The target is a homeodomain-like domain-containing protein from Saccharopolyspora.

Target sequence: MTERPDARPVTDRVRYRACLLGEQPAEVLDQADRERLVLALHALGWTDEQIAAHTRMTSYTTARIRARIGLAPRRPKARTT

Starting nanobody, numbered sequentially along the chain: QVQLVESGGGVVQAGGSLRLSCAASGSGIVILEWAWYRQAPGNVRRLVAAIDALTGDTNYEDSVRGRFTISRDNAENTVSLQMNSLKPEDTAIYYCNVALVDLDTLRLGTSWGQGTQVTVSS

In silico complex, binder last:
Amino acid sequence: MTERPDARPVTDRVRYRACLLGEQPAEVLDQADRERLVLALHALGWTDEQIAAHTRMTSYTTARIRARIGLAPRRPKARTT
Amino acid sequence: QVQLVESGGGVVQAGGSLRLSCAASGSGIVILEWAWYRQAPGNVRRLVAAIDALTGDTNYEDSVRGRFTISRDNAENTVSLQMNSLKPEDTAIYYCNVALVDLDTLRLGTSWGQGTQVTVSS
Repeated sequence: MTERPDARPVTDRVRYRACLLGEQPAEVLDQADRERLVLALHALGWTDEQIAAHTRMTSYTTARIRARIGLAPRRPKARTT
Repeated sequence: QVQLVESGGGVVQAGGSLRLSCAASGSGIVILEWAWYRQAPGNVRRLVAAIDALTGDTNYEDSVRGRFTISRDNAENTVSLQMNSLKPEDTAIYYCNVALVDLDTLRLGTSWGQGTQVTVSS
């Protein structure tokens, strides 16, 4: 994980929260916040494809971030439809 | 569904301290982020402090940095805001807020508390 300096301004958190909720594309975030976003969504059990769709990144970009922070890919779950 | 209950507000003299707490109740949710907002009379609600529930990373409004400390307790499903060196300009209604996932639907959302009044007298 990319290290961060001391406690950050709230404006950084507002952008992160918007991306976490799917309201803004992850491209507005810096690398450290994109890594946190992938970490959080991966912890929910999401696949690279699910994270990519939610964050509006590519599955390729999501997989590269996941691998960089040391996380194994998630398996697709059974469909609910 | 989640309910957020704030506590710890009140009236305190300038230079004093208060500790706000917010407890989340409800089943089938996971909290991803805790936040405290405040709204002074005649102003919009503004983010004061936030903490990532997973990593513990924090963010603070510049005017409270070094005076306020946000912390969470994942086991108790609570967040706290320790407010030291209080000033009259800190007078506001303080709201607890969360970003969460509903485990039944896997949807992300937010929820708000009803607010707790903090009044700092000079």

All structures and binding effects here are predicted by computation, not measured in a laboratory.

## Step 1: D52W + N97E

In the parent, meaning the best design so far, binder D52 in CDR2 forms salt bridges with target R13 and R36, and binder N97 in CDR3 hydrogen-bonds to target R17. True or false: D52W + N97E strengthens predicted binding.

False; predicted binding weakens, and no reliable pose emerges. Tryptophan may be a poor substitute for an acid between arginines, though either swap could be responsible.

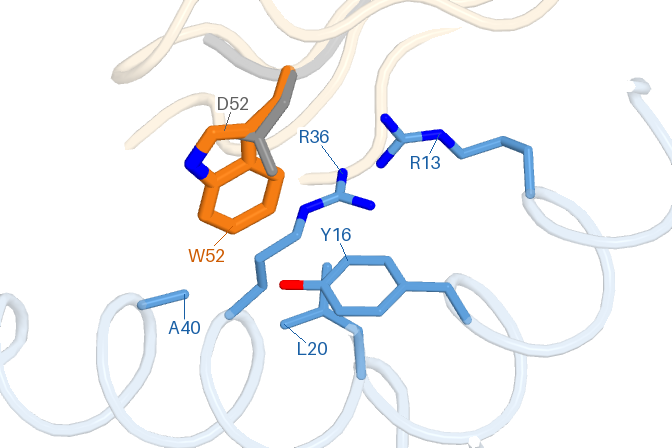
D52W, overlaid on the parent's pose near target R13 and R36, with the old side chain gray, the new one orange and target residues blue. In every panel, a dashed line is a polar contact in that particular model; a bond that most other predictions lack is treated as absent in the text.

## Step 2: L100R + L108F

In CDR3, binder L100 has no lasting target contact, while L108 rests on target W46 and H54. What is the net effect of L100R + L108F?

A predicted gain, so this becomes the parent. F108 additionally reaches target L21, L41 and L44, and binder V30 meets target L44. R100 makes no stable contact. Wider hydrophobic packing could help, but neither swap can be credited separately.

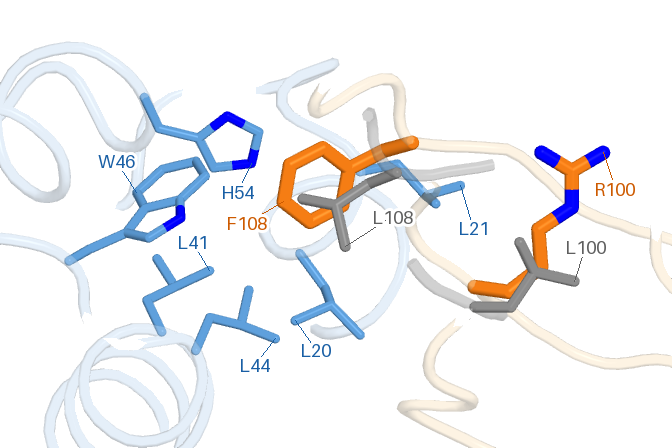
L100R + L108F, with target L21, L41, L44, W46 and H54.

## Step 3: N59K + L106R

Binder N59 in CDR2 lies against target R8, P9, V10 and R13, hydrogen-bonding to all but V10. Binder L106 in CDR3 grazes target W46. Would N59K + L106R strengthen the modelled grip?

No, it weakens greatly, leaving no dependable pose. Both swaps add positive charge, and lysine beside the target's arginines is a plausible source of repulsion.

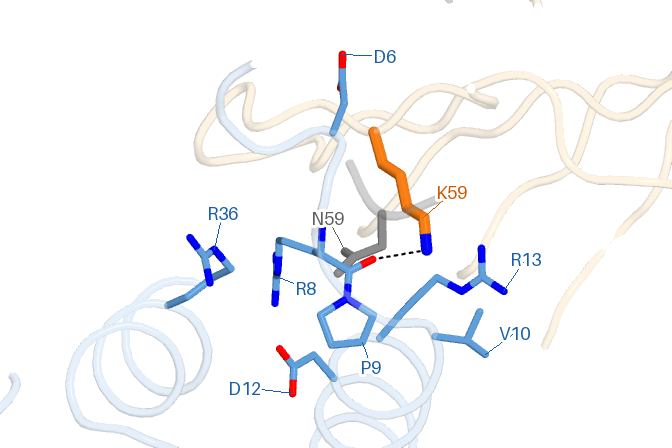
N59K, with target R8, P9, V10 and R13.

## Step 4: E33Q + D52Y

Binder E33 in CDR1 packs against and salt-bridges target R13 and R17, while binder D52 pairs with R13. Should we worry that E33Q + D52Y might wreck binding?

Yes, binding is predicted to worsen sharply. The nanobody adopts another pose, with Q33 brushing target L44 and Y52 against target W46. Removing both acids probably releases its hold on the arginines.

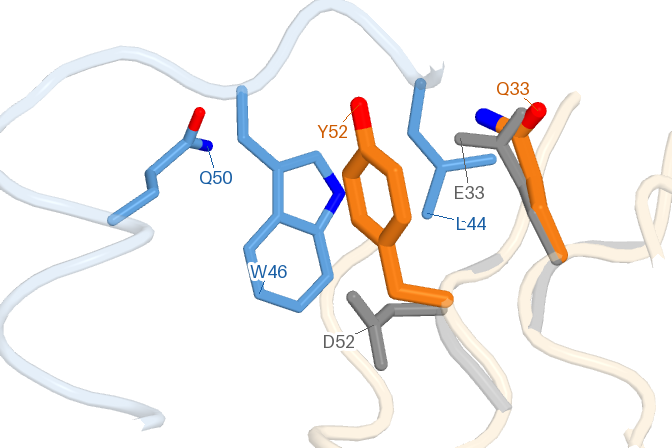
E33Q + D52Y near target L44 and W46, with the parent overlaid on the new pose.

## Step 5: I51V + D57Y

In CDR2, binder I51 skims target R13. Binder D57 hydrogen-bonds to R13 through its backbone, and packs and pairs with target R36. True or false: I51V + D57Y improves predicted binding.

False; it falls steeply. V51 makes no lasting contact, and Y57 lies against R36 without a salt bridge. The pose shifts, costing binder E33 its packing on target R13 and R17. That displacement may matter more than the missing charge.

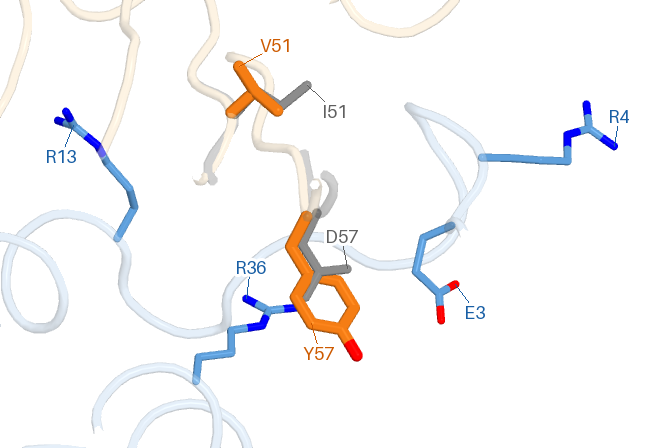
I51V + D57Y, with target R13 and R36.

## Step 6: V30A + L106Q

Binder V30 in CDR1 sits against target L44, and binder L106 only grazes target W46. How does binding change overall with V30A + L106Q?

The prediction is a net gain, and both swaps carry forward. Q106 settles against W46, although A30 now just brushes L44 and binder F108 leaves it. Glutamine may suit the partly exposed tryptophan, but its contribution is not isolated.

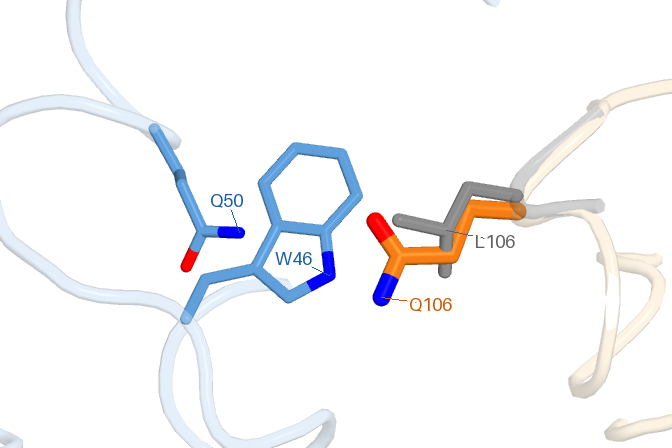
L106Q, with target W46 and Q50.

## Step 7: T58S + A99T

Binder T58 in CDR2 shares a backbone hydrogen bond with target R8, and binder A99 in CDR3 nestles against target R17. Would T58S + A99T tighten the grip?

No, the modelled grip loosens. S58 keeps the backbone bond, while T99 contacts target L20 and L21 instead of R17. A hydroxyl beside leucines may be unfavorable, but new polar bonds appear elsewhere, so the contacts leave the loss largely unexplained.

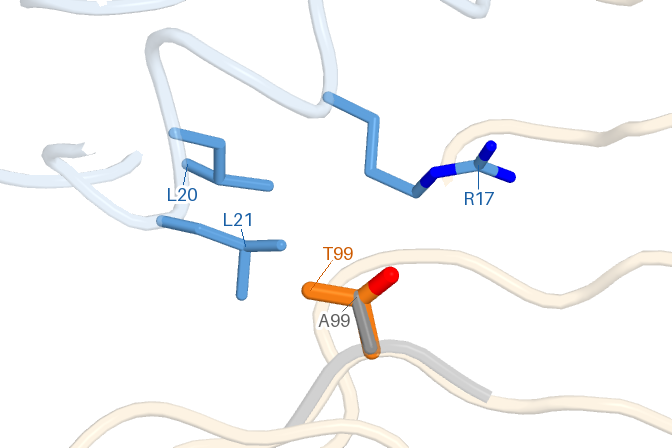
A99T, with target R17, L20 and L21.

## Step 8: D57S + N97D

Binder D57 now salt-bridges target R8 and R36 and keeps its backbone bond to target R13. Binder N97 hydrogen-bonds to target R17. Is there reason to fear D57S + N97D?

Yes, binding is expected to worsen. D97 gains a salt bridge with R17, but S57 loses contact, and binder Y60 loses its backbone bond to R8. The new ion pair apparently cannot offset the loosening around CDR2.

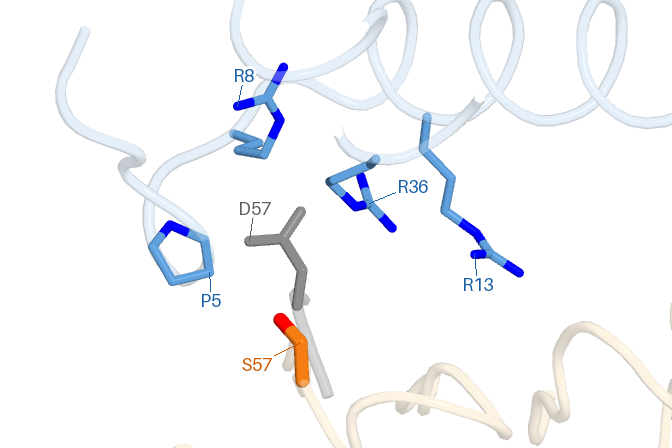
D57S, with target R8, R13 and R36.

## Step 9: T58Y + N59I

Binder T58 and N59 hydrogen-bond to the backbone of the target's R8–P9 stretch, and N59 also contacts target V10 and R13. True or false: T58Y + N59I strengthens binding in the model.

False; predicted binding is essentially unchanged, and the parent stays. Y58 makes no stable contact, and I59 retains only packing on R13. The lost hydrogen bonds seem dispensable here, though the contacts do not show why.

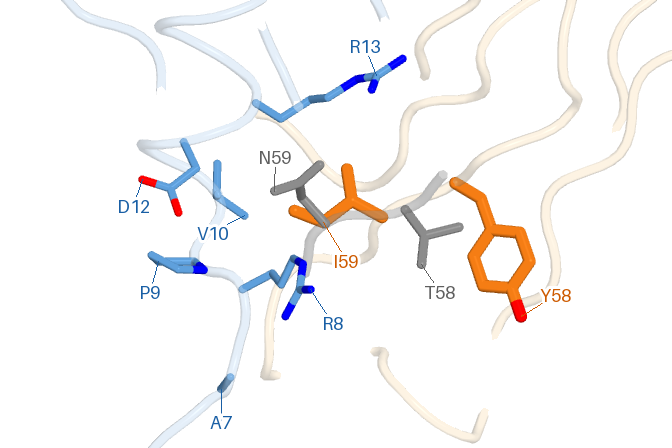
T58Y + N59I, with target R8, P9, V10 and R13.

## Step 10: E33R + D57G

Binder E33 pairs with target R13 and R17, and binder D57 with target R8 and R36. What is the net effect of E33R + D57G?

A large predicted loss. The pose changes, and neither new residue holds on to the target. R33 would probably be repelled by the arginines that E33 attracted, while glycine offers no side chain to compensate.

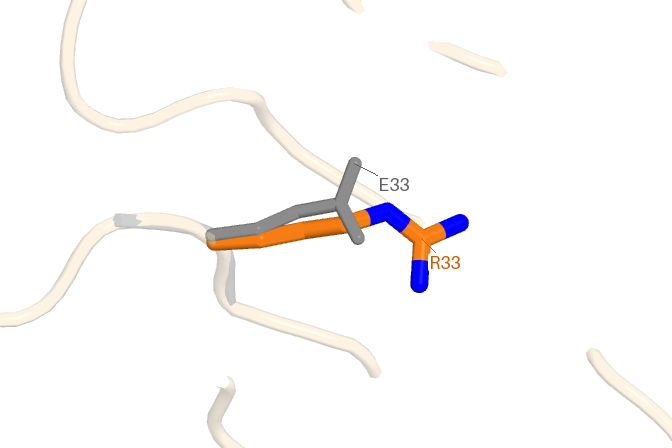
E33R, with the parent overlaid on the new pose and no target residue near enough to draw.

## Step 11: L32F + N59S

Binder L32 in CDR1 touches target L20, while binder N59 spans target R8, P9, V10 and R13. Would L32F + N59S give a firmer hold?

No, the predicted hold is weaker. F32 additionally reaches target A40 and L44. S59 gives up the hydrogen bonds to P9 and R13, and binder R65 loses its bond to target A7. Since step 9 tolerates losing N59's bonds, they are an incomplete explanation, and the bulkier F32 may contribute.

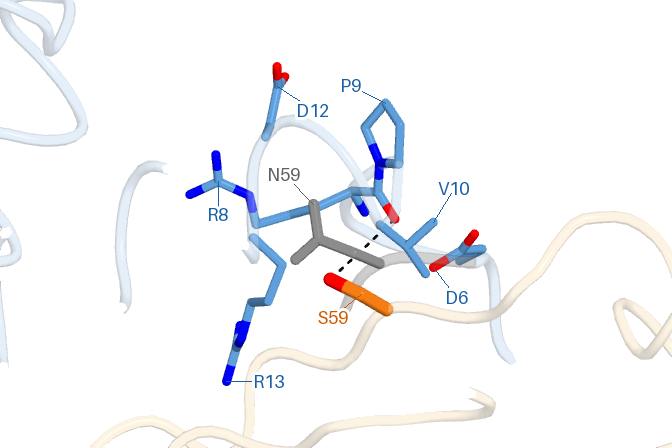
N59S, with target R8, P9, V10 and R13.

## Step 12: D57H + V101I

Binder D57 salt-bridges target R8 and R36, and binder V101 in CDR3 leans on target L44. Should D57H + V101I worry us?

No, it seems to leave predicted binding alone, and the parent is retained. I101 still meets L44. H57 loses the salt bridges but keeps the packing on R36 and the backbone bond to target R13. Binder D52 picks up a salt bridge with R36, perhaps compensating.

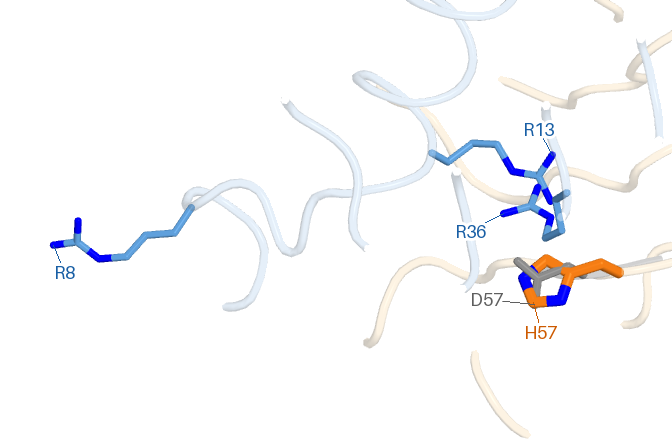
D57H, with target R8, R13 and R36.

## Step 13: E33D + D104N

Binder E33 packs and pairs with target R13 and R17, whereas binder D104 in CDR3 has no lasting contact. True or false: E33D + D104N strengthens predicted binding.

True, and this is the new parent. D33 preserves both salt bridges and adds a backbone hydrogen bond to R17, while N104 stays unengaged. The shorter acid may fit the arginines better, although D104N could contribute indirectly.

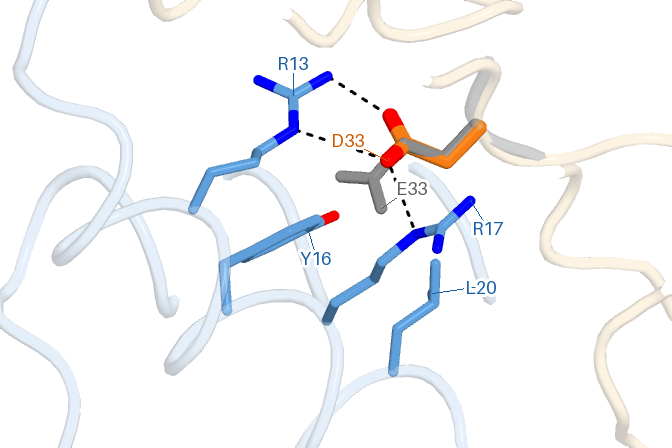
E33D, with target R13 and R17.

## Step 14: N97R

Binder N97 hydrogen-bonds to target R17. What happens to binding overall with N97R alone?

No net effect is predicted, so N97 stays. R97 puts like charge near R17, and several hydrogen bonds disappear, but binder D52 gains a salt bridge with target R13. A flexible arginine may be tolerable here because its surroundings can adjust.

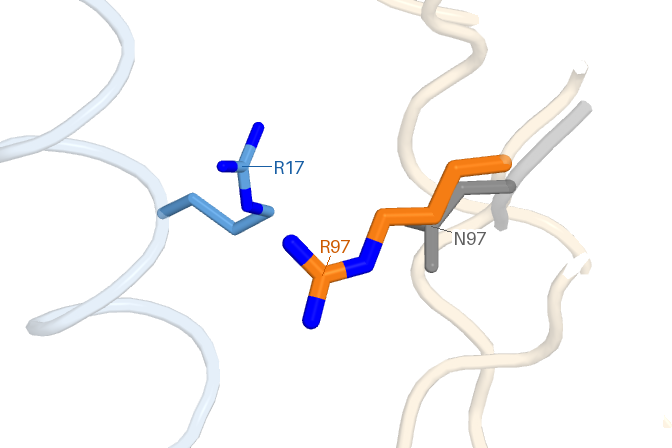
N97R, with target R17.

## Step 15: G109D

Binder G109 in CDR3 lightly brushes target L21. Would G109D strengthen the grip?

No, modelled binding stays roughly where it was, and the swap is dropped. D109 touches L21 just as lightly, probably because the position is peripheral and offers the acid no partner.

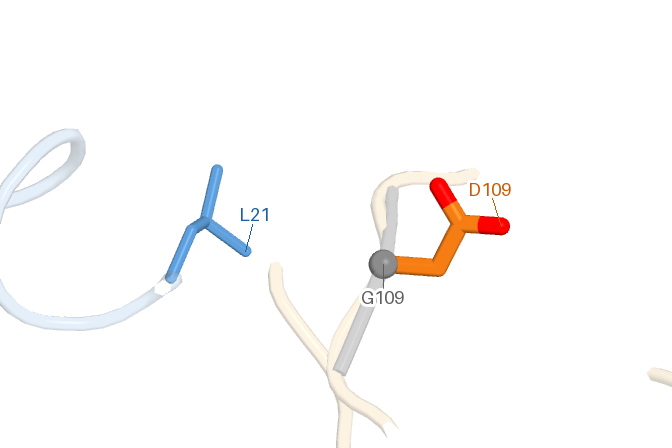
G109D, with target L21.

## Step 16: A50P + N97L

Binder A50 in CDR2 sits against target R13, and binder N97 hydrogen-bonds to target R17. Might A50P + N97L ruin binding?

Yes, a severe loss is predicted. The pose shifts, with P50 against R17, L97 scarcely touching it, and binder D33 losing its salt bridge to R13. Proline may distort the strand, and leucine's side chain cannot hydrogen-bond; their effects are not separated.

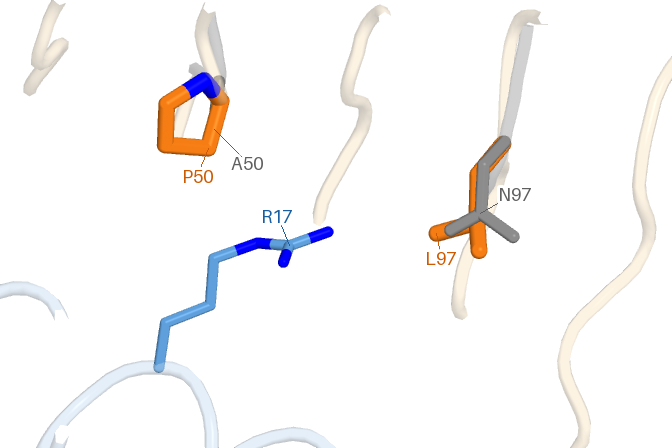
A50P + N97L near target R17, with the parent overlaid on the new pose.

## Step 17: F108L

Binder F108 contacts target L21, L41, W46 and H54. True or false: restoring leucine with F108L improves predicted binding.

True, and the swap carries forward. L108 touches only W46 and H54, but binder L32 regains target L44, and binder T58 regains its backbone bond to target R8, while some other contacts fade. The smaller side chain may let the interface seat better. Step 2's gain may therefore have come from L100R, or phenylalanine may have suited only that earlier parent.

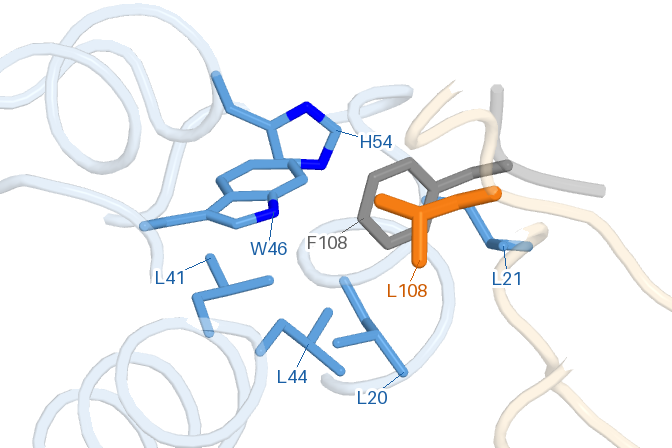
F108L, with target L21, L41, W46 and H54.

## Step 18: D33K + G109F

Binder D33 salt-bridges target R13 and R17, and binder G109 skims target L21. What is the net result of D33K + G109F?

A heavy loss in predicted binding, with no trustworthy pose. Reversing the charge beside the arginines is the likely cause, consistent with step 10, though phenylalanine's bulk could add to it.

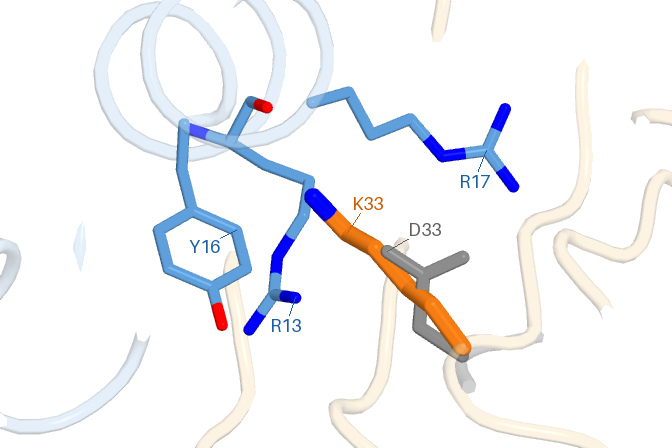
D33K overlaid on the parent's pose, with target R13, Y16 and R17.

## Step 19: D57W + N59D

Binder D57 pairs with target R36. Binder N59 hydrogen-bonds to target P9 and R13 and rests on target V10. Would D57W + N59D tighten the hold?

No, predicted binding stays about level, and the parent stands. W57 spreads across target R8, R13, Y16 and R36, and D59 salt-bridges R8 and R13. These gains may be cancelled by the loss of binder D57's and D52's salt bridges and binder T58's backbone bond.

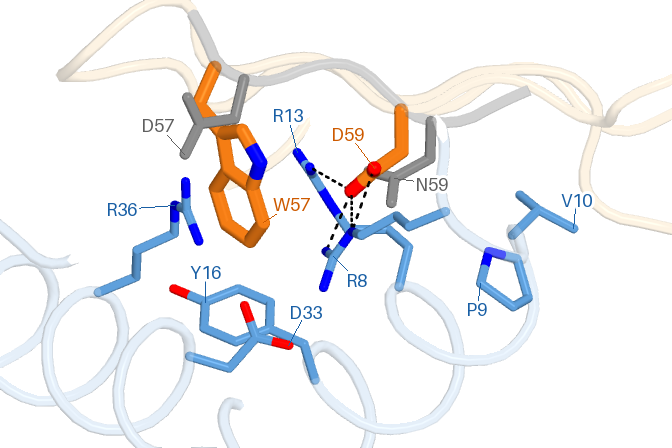
D57W + N59D, with target R8, R13, Y16 and R36.

## What the predictions favor

The best design comes from step 17 and carries V30A + E33D + L100R + D104N + L106Q. It is predicted to bind far better than the start, with a confidently modelled interface.

Final sequence: QVQLVESGGGVVQAGGSLRLSCAASGSGIAILDWAWYRQAPGNVRRLVAAIDALTGDTNYEDSVRGRFTISRDNAENTVSLQMNSLKPEDTAIYYCNVARVDLNTQRLGTSWGQGTQVTVSS

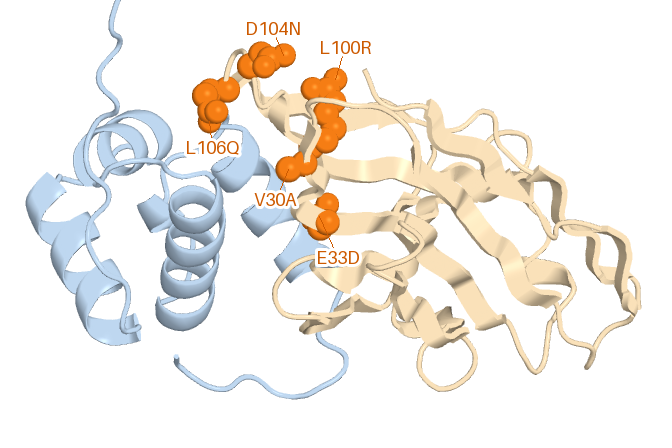
The final complex, with the target pale blue, the binder pale orange and side chains that differ from the start as orange spheres.

The predictions favor acids facing the target's arginines. Binder position 33 pairs with target R13 and R17, and every variant lacking an acid there fares far worse, although each includes a second swap. Binder D52 pairs with R13, and both aromatic replacements occur in losing designs. Binder D57 meets target R36, but histidine or tryptophan can be tolerated there alongside other swaps.

Binder T58, N59, Y60 and R65 hydrogen-bond along the backbone of target A7 to V10, with some latitude at 58 and 59. Small A50 fits against target R13, and neutral, polar N97 suits target R17; acids at 97 appear only in weaker designs.

On the hydrophobic side, the models favor moderately sized aliphatic residues: binder L32 and V101 at target L44, and binder L108 at target W46 and H54, with Q106 adding a hydrogen bond to W46. They argue against positive charge at binder 33 or 59, proline at 50, and bulk added merely to touch more of the target.